The target is a bacterial toxin, or one domain of it: MSEFDWNDEKNLFLEKTRGIGFEDVVFHIHNGDVLDVIRHPDKDRYPNQNIIILNVEGYVYLVPYVKEKGTRFLKTIIPSRKATREYLA

The starting binder is a nanobody, numbered sequentially along its chain: QVQLVESGGGLAKPGGSLRLSCVATGTSLTILVAGWYRQAPGKDRELVAEITRSGDANYADSVKGRFTISRDDAKNAVYLQMSDLKSEDTAVYYCNIFVNVYTSSGSSTPDYWGQGTRVTVSS

The predicted pose of the binder on its target:
Amino acid sequence: MSEFDWNDEKNLFLEKTRGIGFEDVVFHIHNGDVLDVIRHPDKDRYPNQNIIILNVEGYVYLVPYVKEKGTRFLKTIIPSRKATREYLA
Amino acid sequence: QVQLVESGGGLAKPGGSLRLSCVATGTSLTILVAGWYRQAPGKDRELVAEITRSGDANYADSVKGRFTISRDDAKNAVYLQMSDLKSEDTAVYYCNIFVNVYTSSGSSTPDYWGQGTRVTVSS
């Protein structure tokens, strides 16, 4: 069973504006492209979020999520030049 | 395929302690995130604790200060030390890991669940 879920309107927005959606994220997770998972550094605002550090064809995306009843609810997809340098340099 | 073996559950009195263990077996794997969930009868499964590779842990408010999650990557093991147990901690506890598993066809990052171990806290 899928362990991931997301907001459908957000997914459409990301597909239109960034050319990448949550289905692409799930594909790359299953392809072994996860570099790391970290706790969200802003623990005051996001105390229950983790961030998947994802390699998408040589560029790193940050994928914050919350766990809900064992399902990872994906919040957004953030391209990161800093994380690309840190994880793929 | 990866298999999880949970142990350490059982009966405890209020104020008592138990230590849950979860060991992942299989081919080469890297545990990215490990956690413990629990489900009481008639309730939804809830997160108890989780821990990242760096050792950064997160706890449900109901268990903060009483439970401690830890991991031993050399053994592919995850532990939950439960102290000051209360009747409301009665549940089936499930181990969950988010892992990289390395196979002949390439790596993947699957999500695995244990079969559950029962914890009963009663006077």

The site spans the target's strand D36 to R39, the preceding helix and loop, and a basic patch around K67 and R72. All structures and binding effects here come from a model, not from experiment. Each trial substitutes binder residues in the template, the best design so far.

Trial 1. With N100K+S107T in place, the target is predicted to be engaged about as well as by the template. K100 hydrogen-bonds to the backbone of target V34, which N100 only grazes, while position 107 stays peripheral. Neither is kept.

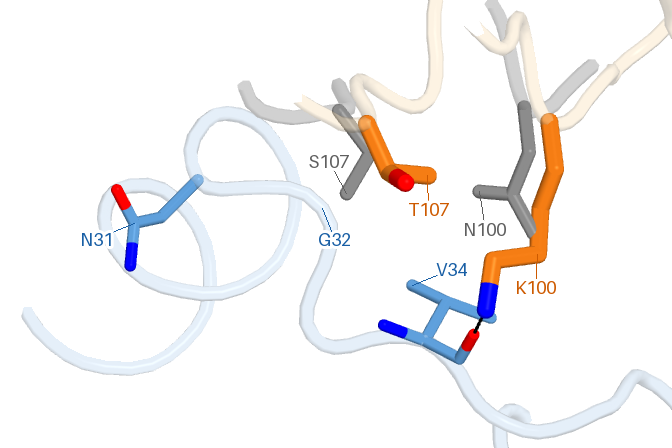
N100K+S107T near target N31, G32 and V34, with old side chains gray, new ones orange and target residues blue. In every panel, a dashed line is a polar contact in that particular model; the description keeps to bonds found in a majority of the models.

Trial 2. Per the model, binding after T52V+S107R moves upward. In CDR2, valine replaces a hydroxyl with a methyl and extends packing from target I38 to V37. In CDR3, R107 reaches the backbone of target G32 and forms a salt bridge with target D33. Either could be responsible, and both enter the template.

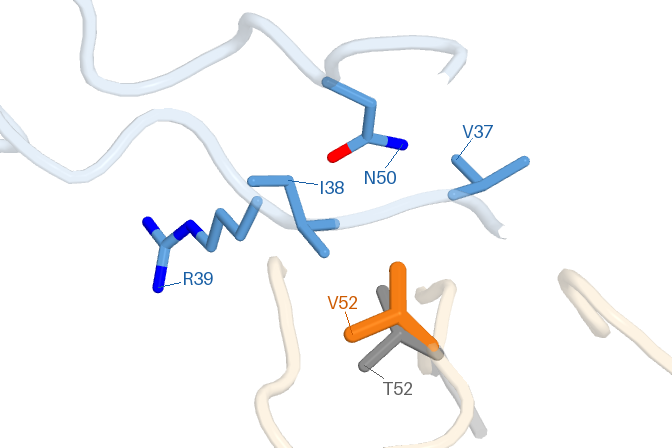
T52V beside target V37, I38, R39 and N50.

Trial 3. With E50R+V52T in place, the binder is predicted to underperform the template badly, and no reliable pose emerges. The template's E50 hydrogen-bonds to target N50 and its V52 packs on target V37 and I38. Arginine may be repelled by this basic neighborhood, but the effects are not separated.

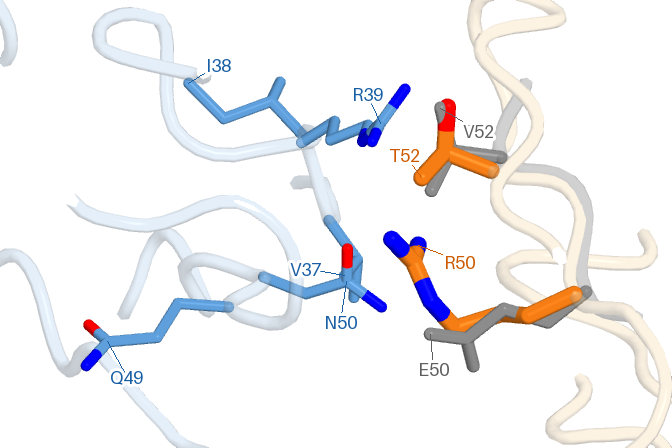
E50R+V52T overlaid on the template's pose, near target V37, I38, R39 and N50.

Trial 4. Of the template and the R53T+F98L variant, the better predicted binder is the template. T53 gains a hydrogen bond to target D36, but L98 keeps only target R72, losing the ring's packing on I29, V37 and I52. The smaller side chain may underfill this hydrophobic patch.

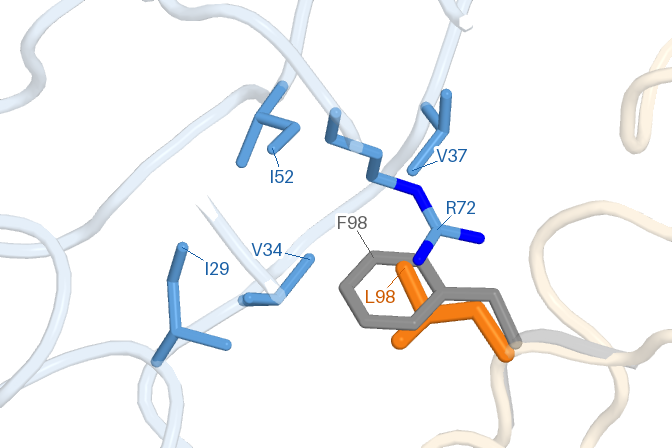
F98L among target I29, V37, I52 and R72.

Trial 5. The thing to know about V33D is that it strengthens the predicted interaction. This CDR1 position trades packing on target V37 for a hydrogen bond to target Y65 and salt bridges with K67 and R72. Binder E50 also pairs with target K67, which releases binder N96. A carboxylate appears to suit the basic patch, and D33 joins the template.

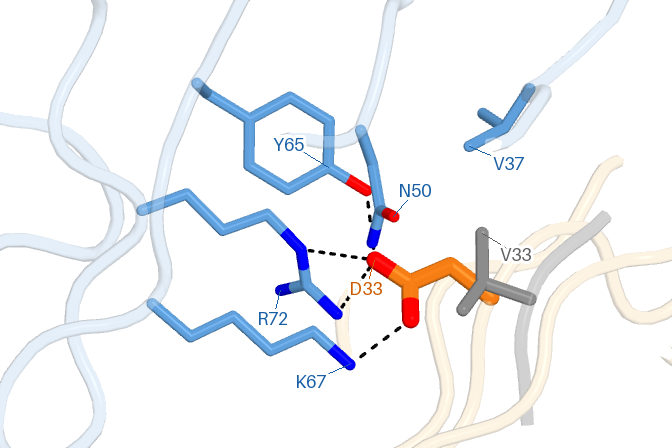
V33D facing target V37, Y65, K67 and R72.

Trial 6. Carrying S54R+V99P, the binder is improved in predicted binding. Where S54 has no stable contact, R54 forms a salt bridge with target D36, packs on I38 and pairs backbone to backbone with V37 and R39, as neighboring strands do. Position 99 has no lasting target contact either way, though proline might stiffen CDR3. Credit cannot be divided, and both are carried forward.

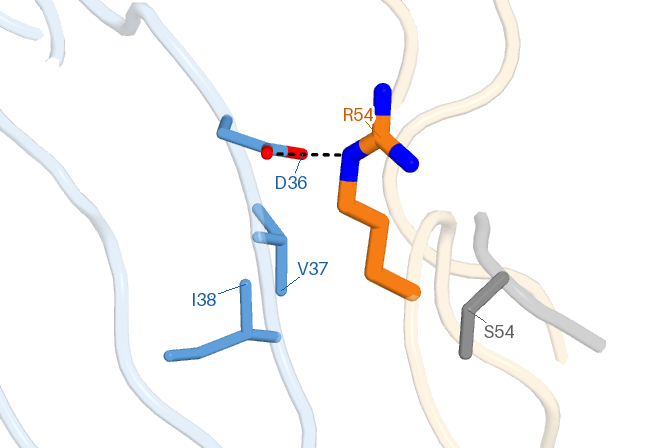
S54R alongside target D36, V37 and I38.

Trial 7. With D56Y+F98R in place, the target is predicted to be engaged far worse than by the template, and placement is uncertain. Tyrosine cannot reproduce D56's salt bridge with target K43. Arginine brings positive charge to where F98 now packs on target F4, I29 and R72. Either could be costly.

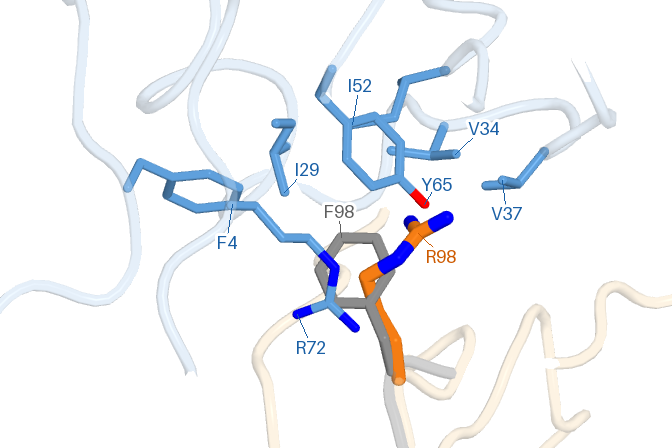
F98R overlaid on the template's pose, near target F4, I29 and R72.

Trial 8. Modelled binding after V52T+R107T moves sharply downward, with no dependable pose. In the template, V52 now lies against target V37, I38, R39 and N50, and R107 bonds to the backbone of target G32. A hydroxyl may fit poorly at the enclosed position 52, though this pair cannot establish that.

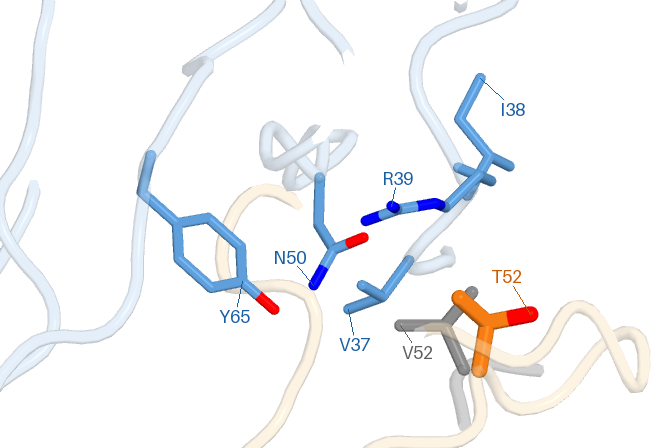
V52T overlaid on the template's pose, near target V37, I38, R39 and N50.

Trial 9. With D33I in place, the binder underperforms the template in the model. Isoleucine restores packing on target V37 but gives up the polar links to Y65, K67 and R72. With valine also inferior here, the patch seems to prefer an acid to a hydrophobe.

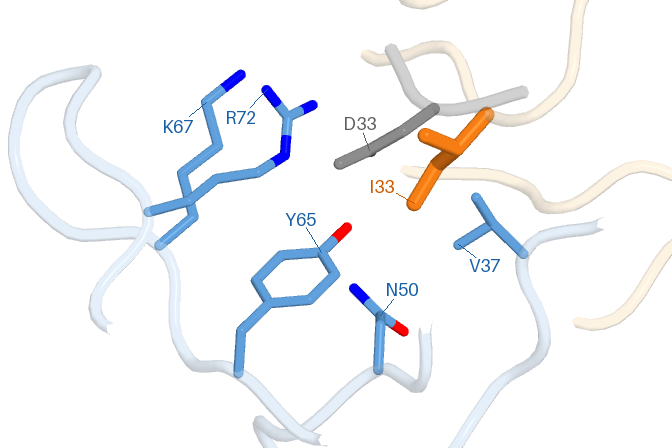
D33I facing target V37, Y65, K67 and R72.

Trial 10. Between the template and R107I+T109N, the better predicted binder is by far the template, and the variant has no trustworthy pose. Isoleucine cannot make R107's hydrogen bond to target G32. T109 bonds to the backbone of target I29 and packs on I29 and V34, a role asparagine may fill poorly.

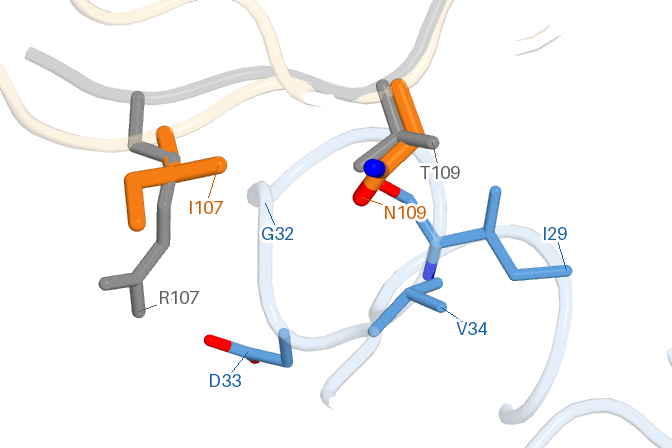
R107I+T109N overlaid on the template's pose, near target I29, G32 and V34.

Trial 11. E50K on its own greatly weakens the predicted interaction, leaving no settled pose. The template's E50 now forms salt bridges with target R39 and K67 while hydrogen-bonding to N50. Lysine probably turns attraction into repulsion, consistent with the arginine variant in trial 3.

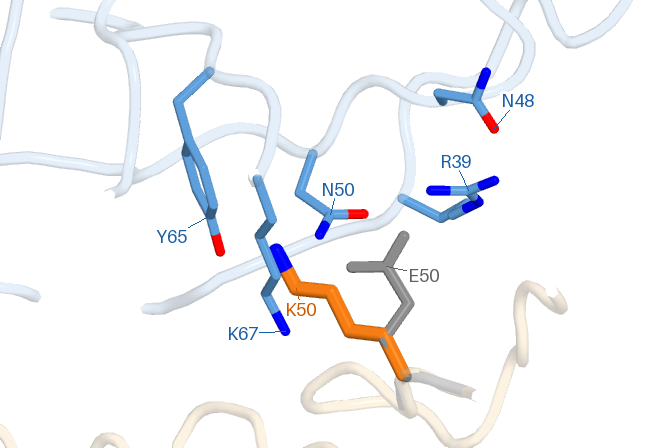
E50K overlaid on the template's pose, near target R39, N50 and K67.

Trial 12. Carrying G35P, the binder is severely impaired in predicted binding. Proline packs on target K67, which glycine only brushes, but the pose shifts and binder R54 loses its backbone bond to target V37. Proline's constrained backbone may distort the strand leaving CDR1.

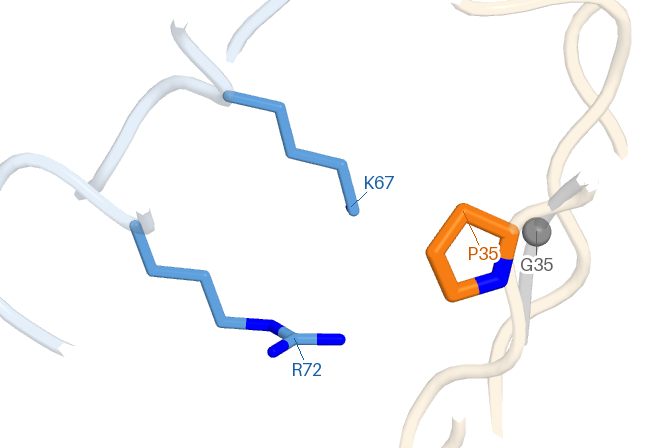
G35P near target K67 and R72.

Trial 13. With R107T in place, the model has the target engaged about as well as by the template, which stays unchanged. Threonine still packs on target G32 but drops the hydrogen bond, so that bond looks dispensable. This points to V52T, alone or in combination, as the liability in trial 8.

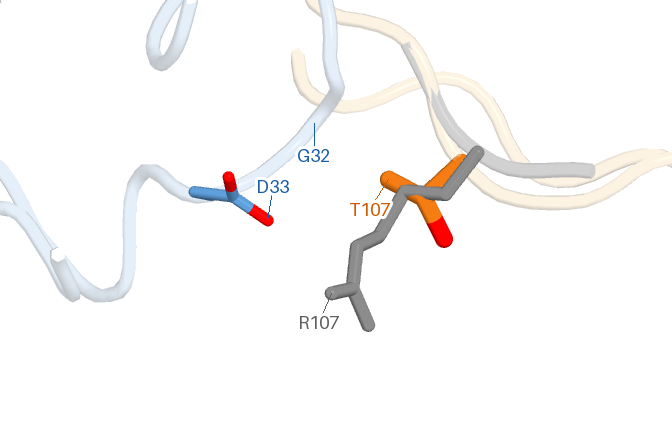
R107T beside target G32 and D33.

Trial 14. Computed binding after A34T moves steeply downward. Both side chains merely skim target K67, so direct contacts do not explain it. Elsewhere, binder R54 and T109 lose bonds to the backbone of target V37 and I29, respectively. The added bulk may disturb the binder's loops from within.

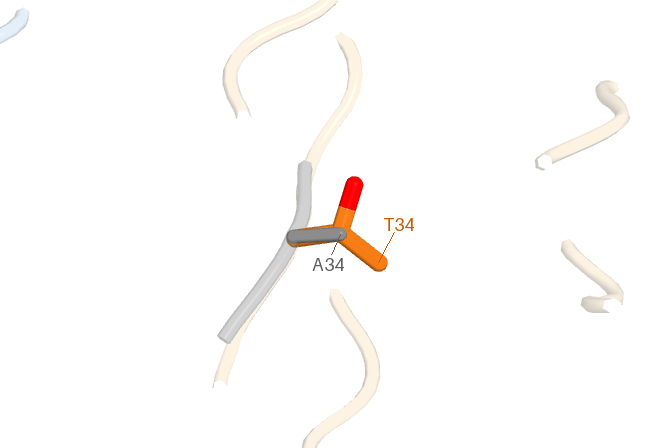
A34T, with no target residue close enough to draw.

Trial 15. With D56A+N100S in place, the binder is expected to fall far short of the template, and its position is unresolved. Alanine removes the charge that pairs with target K43. Serine may be too short to reach the backbone of target V34, as N100 now does. Their shares are unknown.

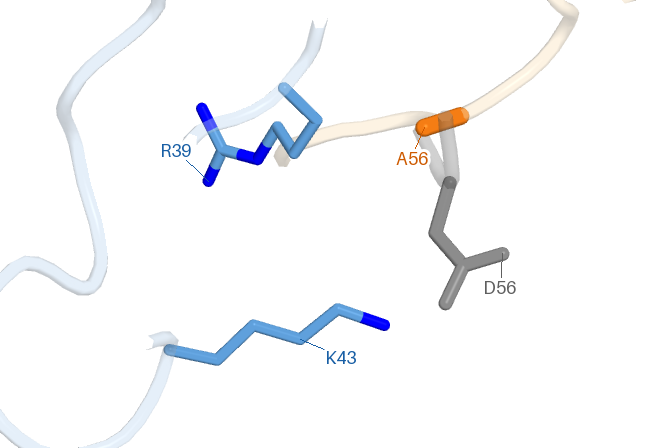
D56A overlaid on the template's pose, near target R39 and K43.

Trial 16. Of the template and N58S+R107L, the model strongly prefers the template and cannot place the variant reliably. In CDR2, N58 hydrogen-bonds to target R39 and N48, which serine may not span. Position 107 can spare its bond to target G32, so suspicion falls on N58S, but leucine is untested alone.

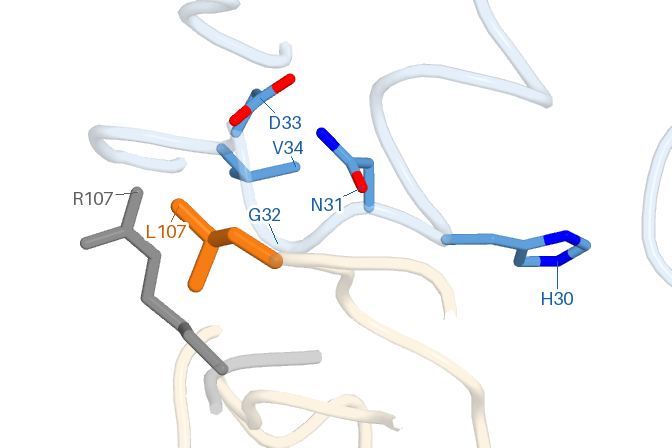
R107L overlaid on the template's pose, near target N31, G32 and D33.

Trial 17. L32F+F98I markedly weakens the predicted interaction, and the pose is doubtful. The template's L32, in CDR1, fits against target V34, D36 and V37, where a ring may crowd. Isoleucine at 98 may cover target F4, I29 and R72 less well than phenylalanine.

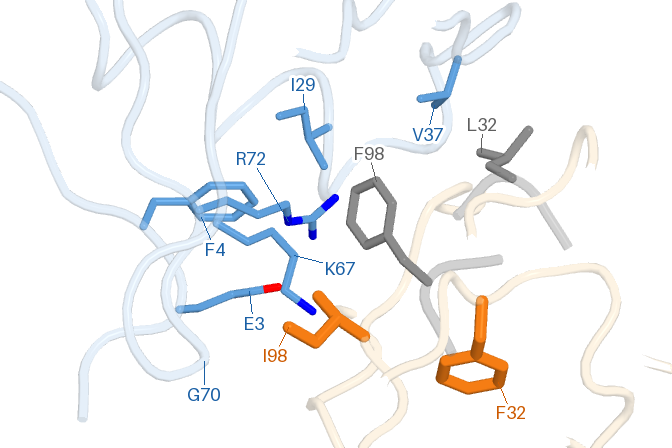
L32F+F98I with target F4, I29, V37 and R72.

Trial 18. Carrying D56S, the binder is impaired in modelled binding. The salt bridge with target K43 becomes a hydrogen bond, and CDR3 loses some packing on target I29 and E3. The charge itself seems useful here.

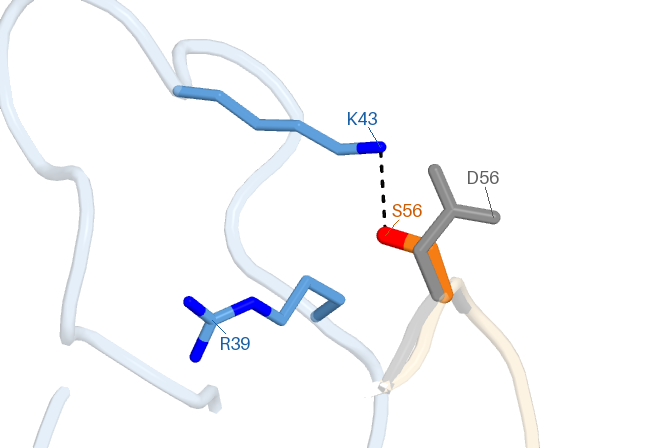
D56S near target R39 and K43.

Trial 19. With R54Q+D56Q in place, the target is predicted to be engaged far worse than by the template, and the pose moves. Q54 only grazes target D36, losing the salt bridge and strand pairing, while Q56 rests on target R39 instead of pairing with K43. Neutralizing both positions plausibly unseats CDR2.

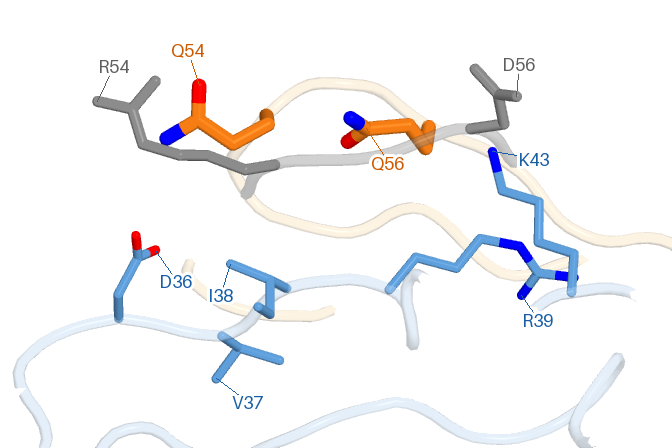
R54Q+D56Q along target D36, V37, R39 and K43.

The best design is the template from trial 6, carrying V33D+T52V+S54R+V99P+S107R. It is predicted to bind far better than the start, with a confidently modelled interface: QVQLVESGGGLAKPGGSLRLSCVATGTSLTILDAGWYRQAPGKDRELVAEIVRRGDANYADSVKGRFTISRDDAKNAVYLQMSDLKSEDTAVYYCNIFPNVYTSSGRSTPDYWGQGTRVTVSS

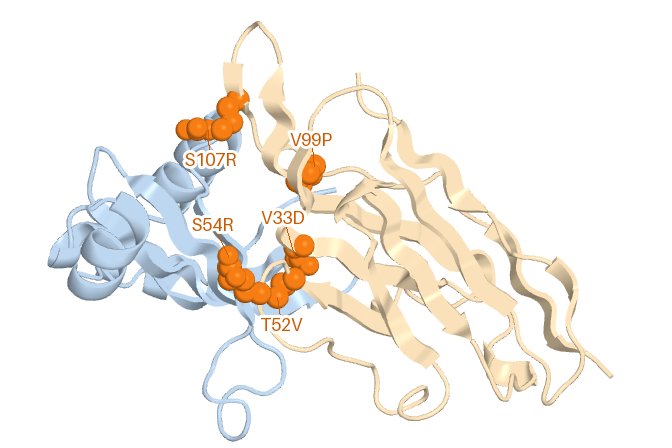
The final complex, target pale blue and binder pale orange, with side chains that differ from the start as orange spheres.

The predictions favor, above all, acids facing this target's basic residues: binder D33 against K67 and R72, E50 between R39 and K67, and D56 against K43. Each is supported by a single substitution. They also favor a CDR2 that pairs with the target's strand, with hydrophobic V52 on V37 and I38, and basic R54 at D36. Those choices rest on paired substitutions, as does the case for keeping aromatic F98, aliphatic L32, polar N58, N100 and T109, and P99. Binder position 107 accepts arginine or threonine.

The predictions argue against positive charge at binder position 50, a hydrophobe at 33, loss of the acid at 56, and added bulk or rigidity at A34 and G35, which hardly contact the target yet appear to support the residues that do.